The target is an HPt domain-containing protein from Pseudomonadota.

Target sequence: MNKNDNKTTTTIPTYKVGVDATFLHGIIDGDKQFEKELLNIFCENAHRNMVRMQECINNNDNNGWYMATHAFKGASASIGAFDLAKALEKAQKRQDATAEEKKAMLQEIRDEFRYVLDFINEELLGMS

Starting nanobody, numbered sequentially along the chain: EVQLVESGGGLVQTGDSLRLSCAASGSITFVLQMAWFRQAPGKQRELVARVMLLDITDYADFAKVRFTISRDTAKQTVYLQMSSLRPEDTAVYYCAVSAGMRAYWGQGTQVTVSS

Every structure and every effect on binding described here is computed, not measured.

## Step 1: L32F + M101I

The binder's Leu32, in CDR1, packs against target Cys43 and Leu117, while its CDR3 Met101 lies against target Lys36, Leu39, Asn40 and Ile120. Editing both brings a large predicted loss, with no reliable bound pose. Either the bulkier ring or the branched isoleucine may fit poorly.

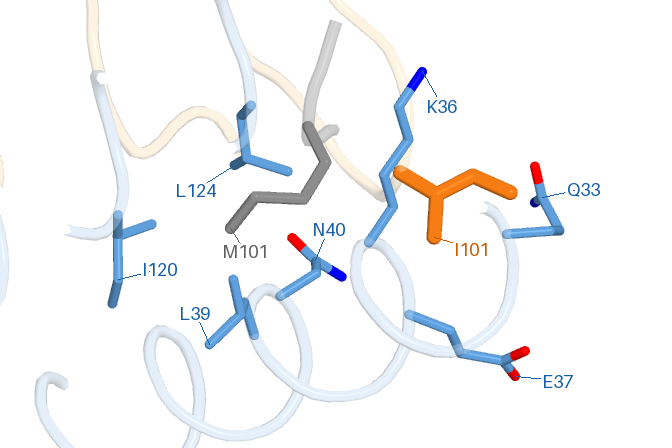
M101I near target Lys36, Leu39 and Asn40, with the old side chain gray, the new one orange and target residues blue. The close-ups each come from a single predicted structure, whose polar contacts are dashed; only those that persist from model to model count as bonds in the text.

## Step 2: S98W

Ser98, in the binder's CDR3, only grazes target Asn121 and Leu125. With tryptophan, predicted binding is weaker. The ring finds no lasting contact, the binder shifts, and its Arg50 loses a salt bridge to target Asp118. Tryptophan is probably too large here.

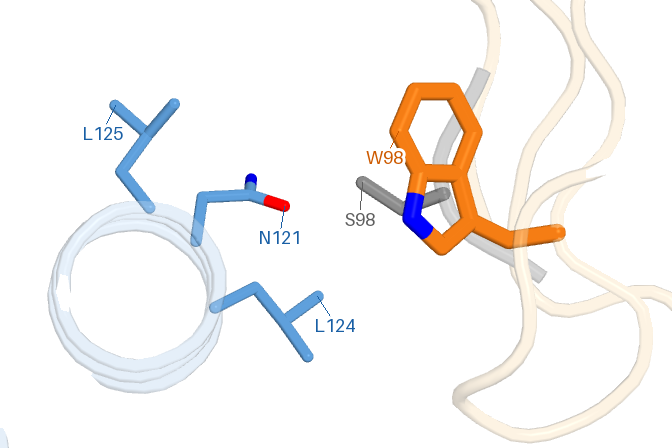
S98W beside target Asn121, Leu124 and Leu125.

## Step 3: M52R

The binder's CDR2 Met52 rests on target Leu117. Arginine makes predicted binding much weaker, and the model cannot place the binder with confidence. A charge is likely costly against this hydrophobic spot.

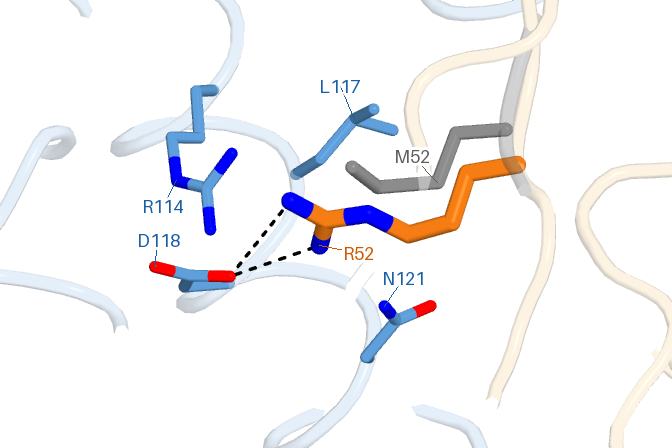
M52R with target Arg114, Leu117 and Asp118.

## Step 4: D58S + A103W

Binder Asp58, in CDR2, forms a salt bridge with target Arg114 but also sits near the like-charged Asp118. In CDR3, Ala103 touches target Leu125. The result is a large predicted loss and no dependable pose. Removing the bridge or crowding Leu125 could each explain it.

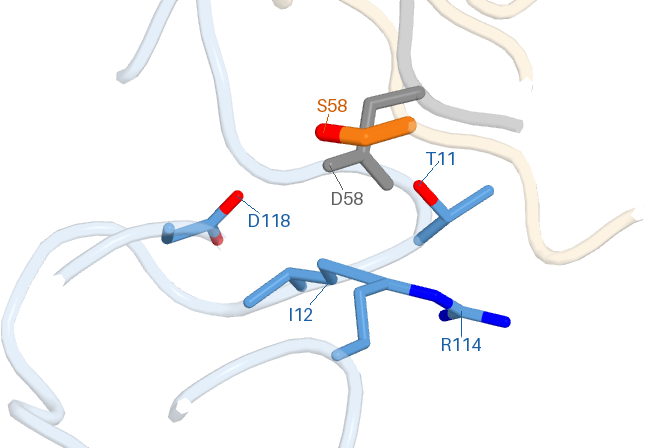
D58S near target Arg114 and Asp118.

## Step 5: F30L + Q33S

In the binder's CDR1, Phe30 packs against target Cys43 and Glu44, and Gln33 hydrogen-bonds to target Asn121. The pair gives a predicted gain and becomes the running best. Both smaller residues keep those contacts, and binder Ile56 now reaches target Phe113. Less bulk may help the nanobody settle, though neither edit can be credited alone.

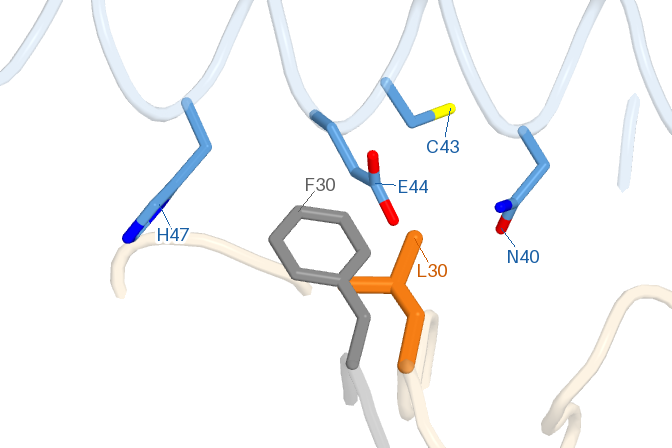
F30L beside target Cys43 and Glu44.

## Step 6: L54M + M101Y

Binder Leu54, in CDR2, lies against target His47 and Met50, with a backbone hydrogen bond to Arg110. Binder Met101 contacts target Lys36, Leu39, Asn40 and Cys43. Predicted binding is far weaker, and no trustworthy pose emerges. Either site may depend on its original side-chain shape.

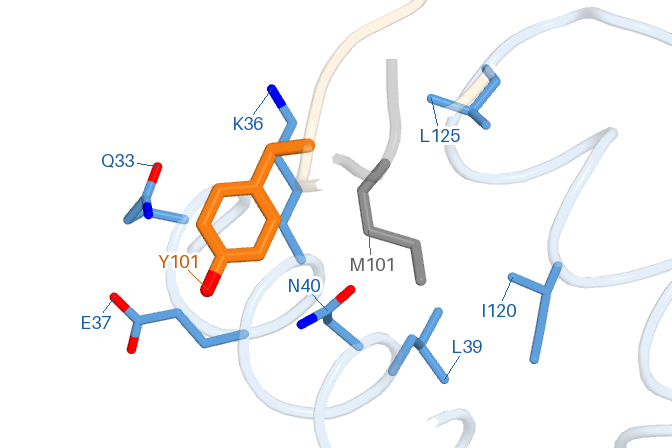
M101Y among target Lys36, Leu39 and Asn40.

## Step 7: L53V + D55Y

In the binder's CDR2, Leu53 packs against target Phe113, while Asp55 just brushes target Arg110. A large predicted loss follows, leaving the pose uncertain. Valine may fall short of Phe113, although the tyrosine could also be responsible.

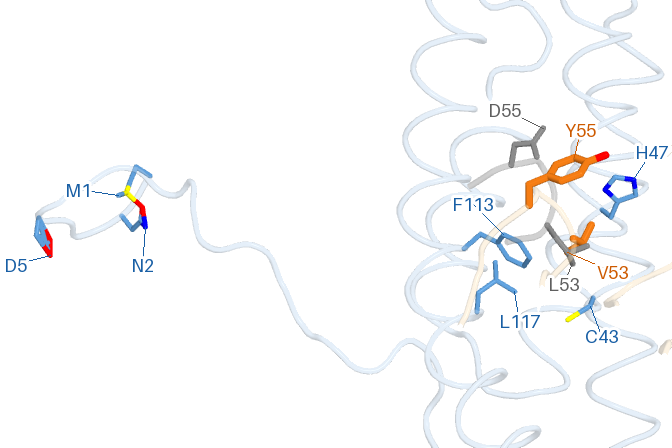
L53V + D55Y, with target His47, Phe113 and Leu117.

## Step 8: D58P

In the running best, binder Asp58 is notable only for lying near the like-charged target Asp118. Proline produces a large predicted loss. It packs against target Arg114, but the pose moves, and binder Leu32 trades target Cys43 for Asn121. Proline's constrained backbone and lack of charge may outweigh any relief from repulsion.

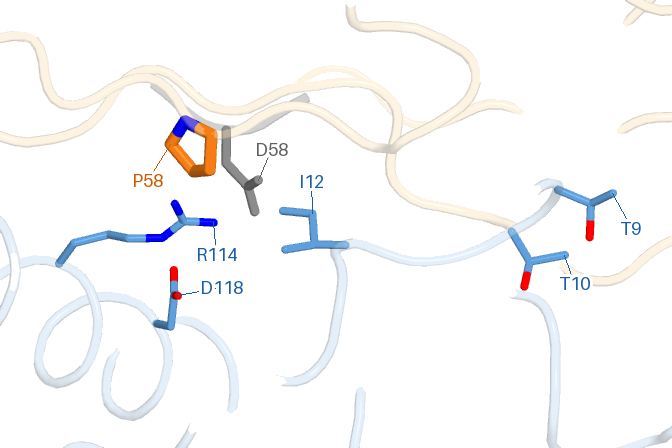
D58P near target Arg114 and Asp118.

## Step 9: L53A

This edit trims binder Leu53, which contacts target Phe113, to a methyl group. Predicted binding is much weaker, with no credible pose. Alanine probably leaves a gap beside the aromatic ring.

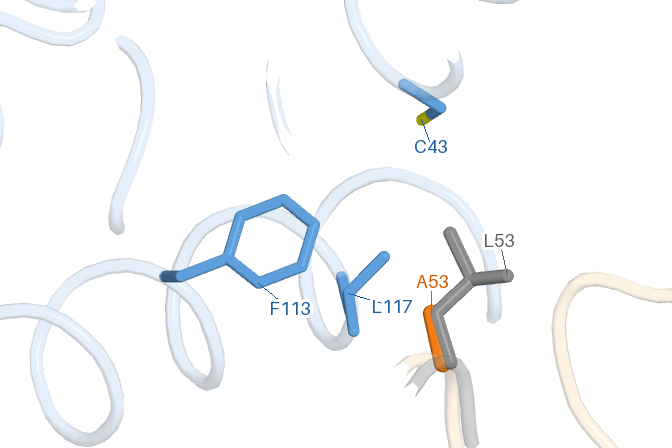
L53A laid onto the earlier design's pose, near target Cys43, Phe113 and Leu117.

## Step 10: L30I

Binder Leu30 touches target Cys43 and Glu44. With its isomer, predicted binding is about the same, so the running best keeps leucine. Ile30 holds both contacts, though binder Leu32 loses Cys43. The site appears to tolerate either branching pattern.

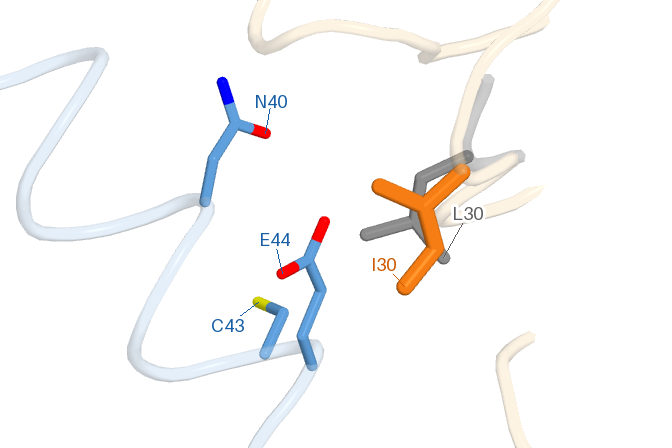
L30I beside target Asn40, Cys43 and Glu44.

## Step 11: L53W

Binder Leu53, the partner of target Phe113, now becomes the largest aromatic residue. The predicted loss is large, and the binder has no convincing placement. Since alanine also fares badly, the space seems closely matched to leucine.

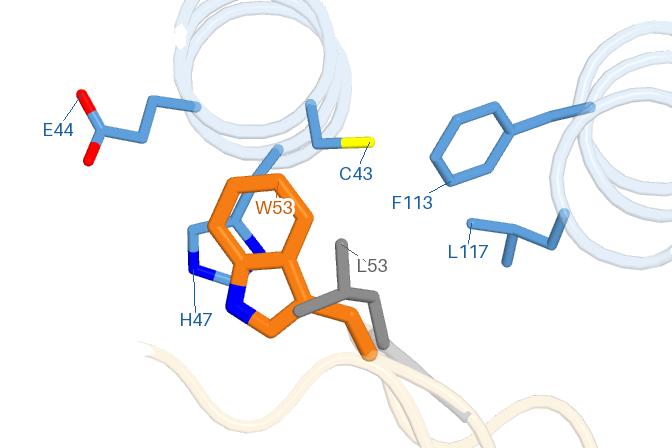
L53W laid onto the earlier design's pose, near target His47, Phe113 and Leu117.

## Step 12: R102N

Arg102, in the binder's CDR3, makes only glancing contact with target Leu125. Predicted binding is stronger with asparagine, and the edit joins the running best. Asn102 hydrogen-bonds to target Lys36. A neutral amide likely suits that lysine better than another positive charge does.

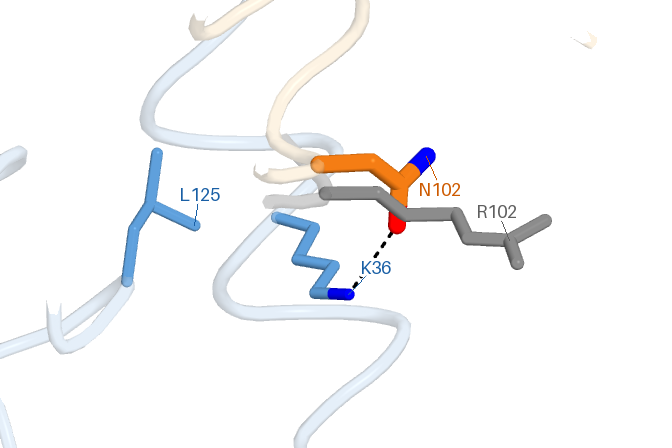
R102N with target Lys36 and Leu125.

## Step 13: L30T + M101F

Binder Leu30 rests on target Cys43. Binder Met101 packs against target Lys36, Leu39, Asn40 and Cys43, with a backbone hydrogen bond to Lys36. Together the edits cause a large predicted loss and leave no reliable pose. Methionine's flexibility may matter, since isoleucine, tyrosine and phenylalanine all accompany such losses, but each comes with a second edit.

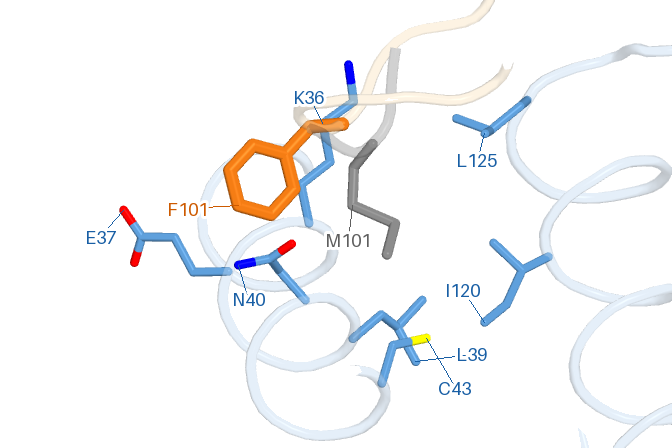
M101F laid onto the earlier design's pose, among target Lys36, Leu39, Asn40 and Cys43.

## Step 14: I56L + A96G

The binder's CDR2 Ile56 contacts target Phe113 and Arg114, and its CDR3 Ala96 skims target Met127. Predicted binding weakens. Leu56 keeps Arg114 but exchanges Phe113 for Arg110, Gly96 still skims Met127, and binder Arg50 loses its salt bridge to target Asp118. Altered packing or a looser backbone could be the cause.

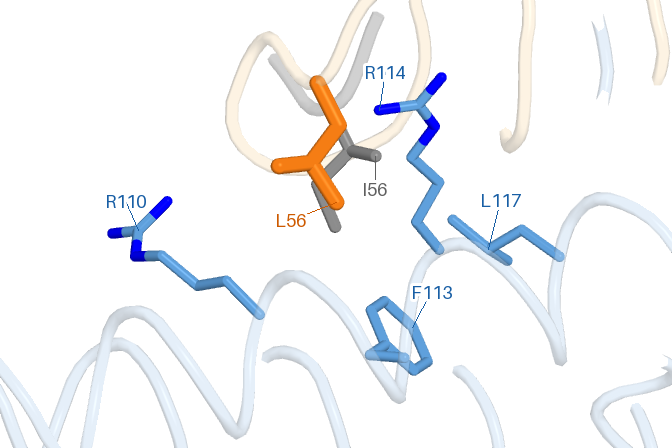
I56L near target Arg110, Phe113 and Arg114.

## Step 15: Y59E

Tyr59, in the binder's CDR2, lightly touches target Ile12. Glutamate leaves predicted binding essentially unchanged and is not carried forward. It makes no persistent target contact, suggesting that this position is peripheral.

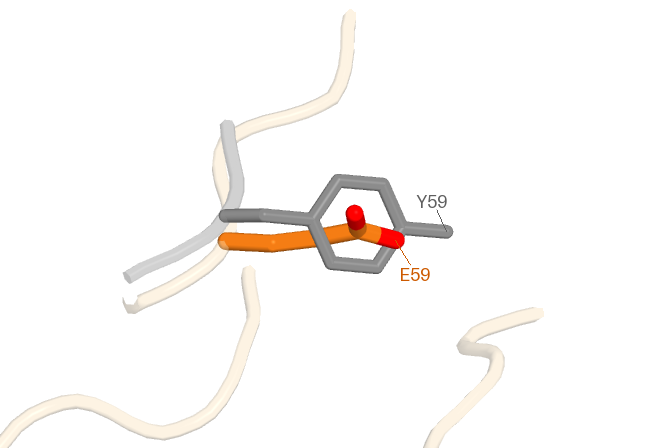
Y59E, with no target residue close enough to be drawn.

## Step 16: L54W + D58V

Binder Leu54 packs against target His47 and Met50 and has a backbone hydrogen bond to Arg110, while binder Asp58 pairs with target Arg114. Predicted binding falls sharply. Trp54 touches target Met50, Val51 and Arg110 but loses His47 and the hydrogen bond. Val58 cannot form a salt bridge, and the one between binder Arg50 and target Asp118 also disappears. The new packing probably cannot repay these polar losses.

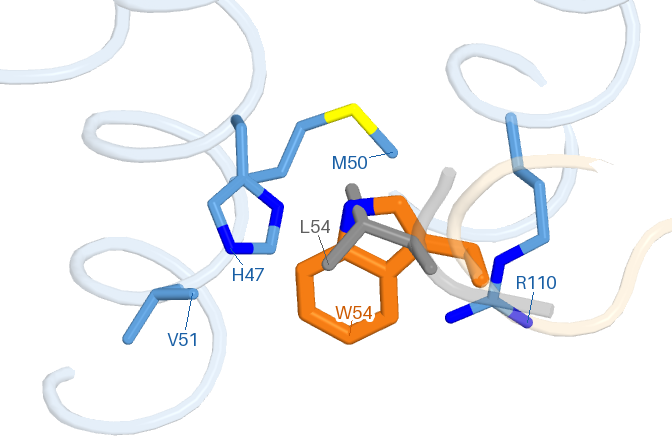
L54W with target His47, Met50, Val51 and Arg110.

## Step 17: S33M + S98T

Binder Ser33 and Ser98 both hydrogen-bond to target Asn121, and Ser98 also touches target Met127. This step yields a predicted gain, and both edits are kept. Met33 gives up its hydrogen bond to pack against Asn121 and Leu125, while Thr98 retains its bond and contacts Leu124 and Leu125. The pose shifts, bringing binder Met101 onto target Leu124 and drawing binder Leu32 off target Leu117 and Ile120. Better coverage of Leu124 and Leu125 plausibly explains the pair's effect.

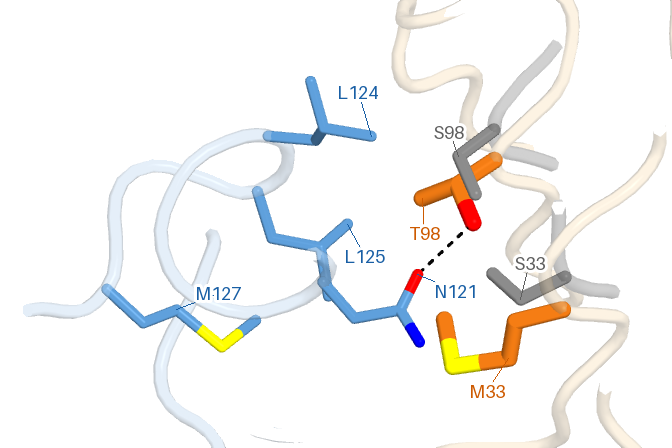
S33M + S98T beside target Asn121, Leu124, Leu125 and Met127.

## What the predictions favor

The best design overall carries F30L + Q33M + S98T + R102N. Its predicted binding is far stronger than the start's, and its interface is modelled with confidence.

Final sequence: EVQLVESGGGLVQTGDSLRLSCAASGSITLVLMMAWFRQAPGKQRELVARVMLLDITDYADFAKVRFTISRDTAKQTVYLQMSSLRPEDTAVYYCAVTAGMNAYWGQGTQVTVSS

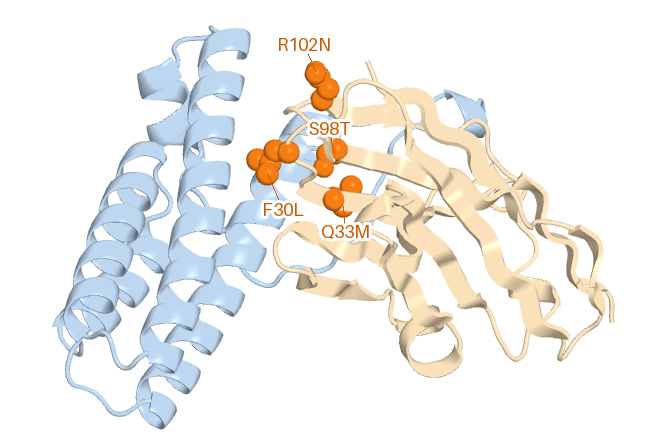
The final complex, with the target pale blue, the binder pale orange and side chains that differ from the start as orange spheres.

The predictions favor medium-sized hydrophobic side chains against the target's helices. In CDR2, binder Met52, Leu53, Leu54 and Ile56 together cover target His47, Met50, Phe113 and Leu117, with the clearest evidence for keeping Leu53. Binder position 30 accepts leucine or isoleucine beside target Cys43, which binder Leu32 also touches. Binder Met101 spans target Lys36, Leu39, Asn40, Cys43 and Leu124, while binder Met33, Thr98 and Ala103 gather around target Leu125.

The favored polar contacts pair binder Arg50 with target Asp118, binder Asp58 with target Arg114, binder Thr98 with target Asn121, and binder Asn102 with target Lys36.

On the binder, the predictions argue against arginine at 52, alanine or tryptophan at 53, proline at 58 and tryptophan at 98. Replacing Leu54 or Met101 also looks risky, though that evidence comes only from paired edits.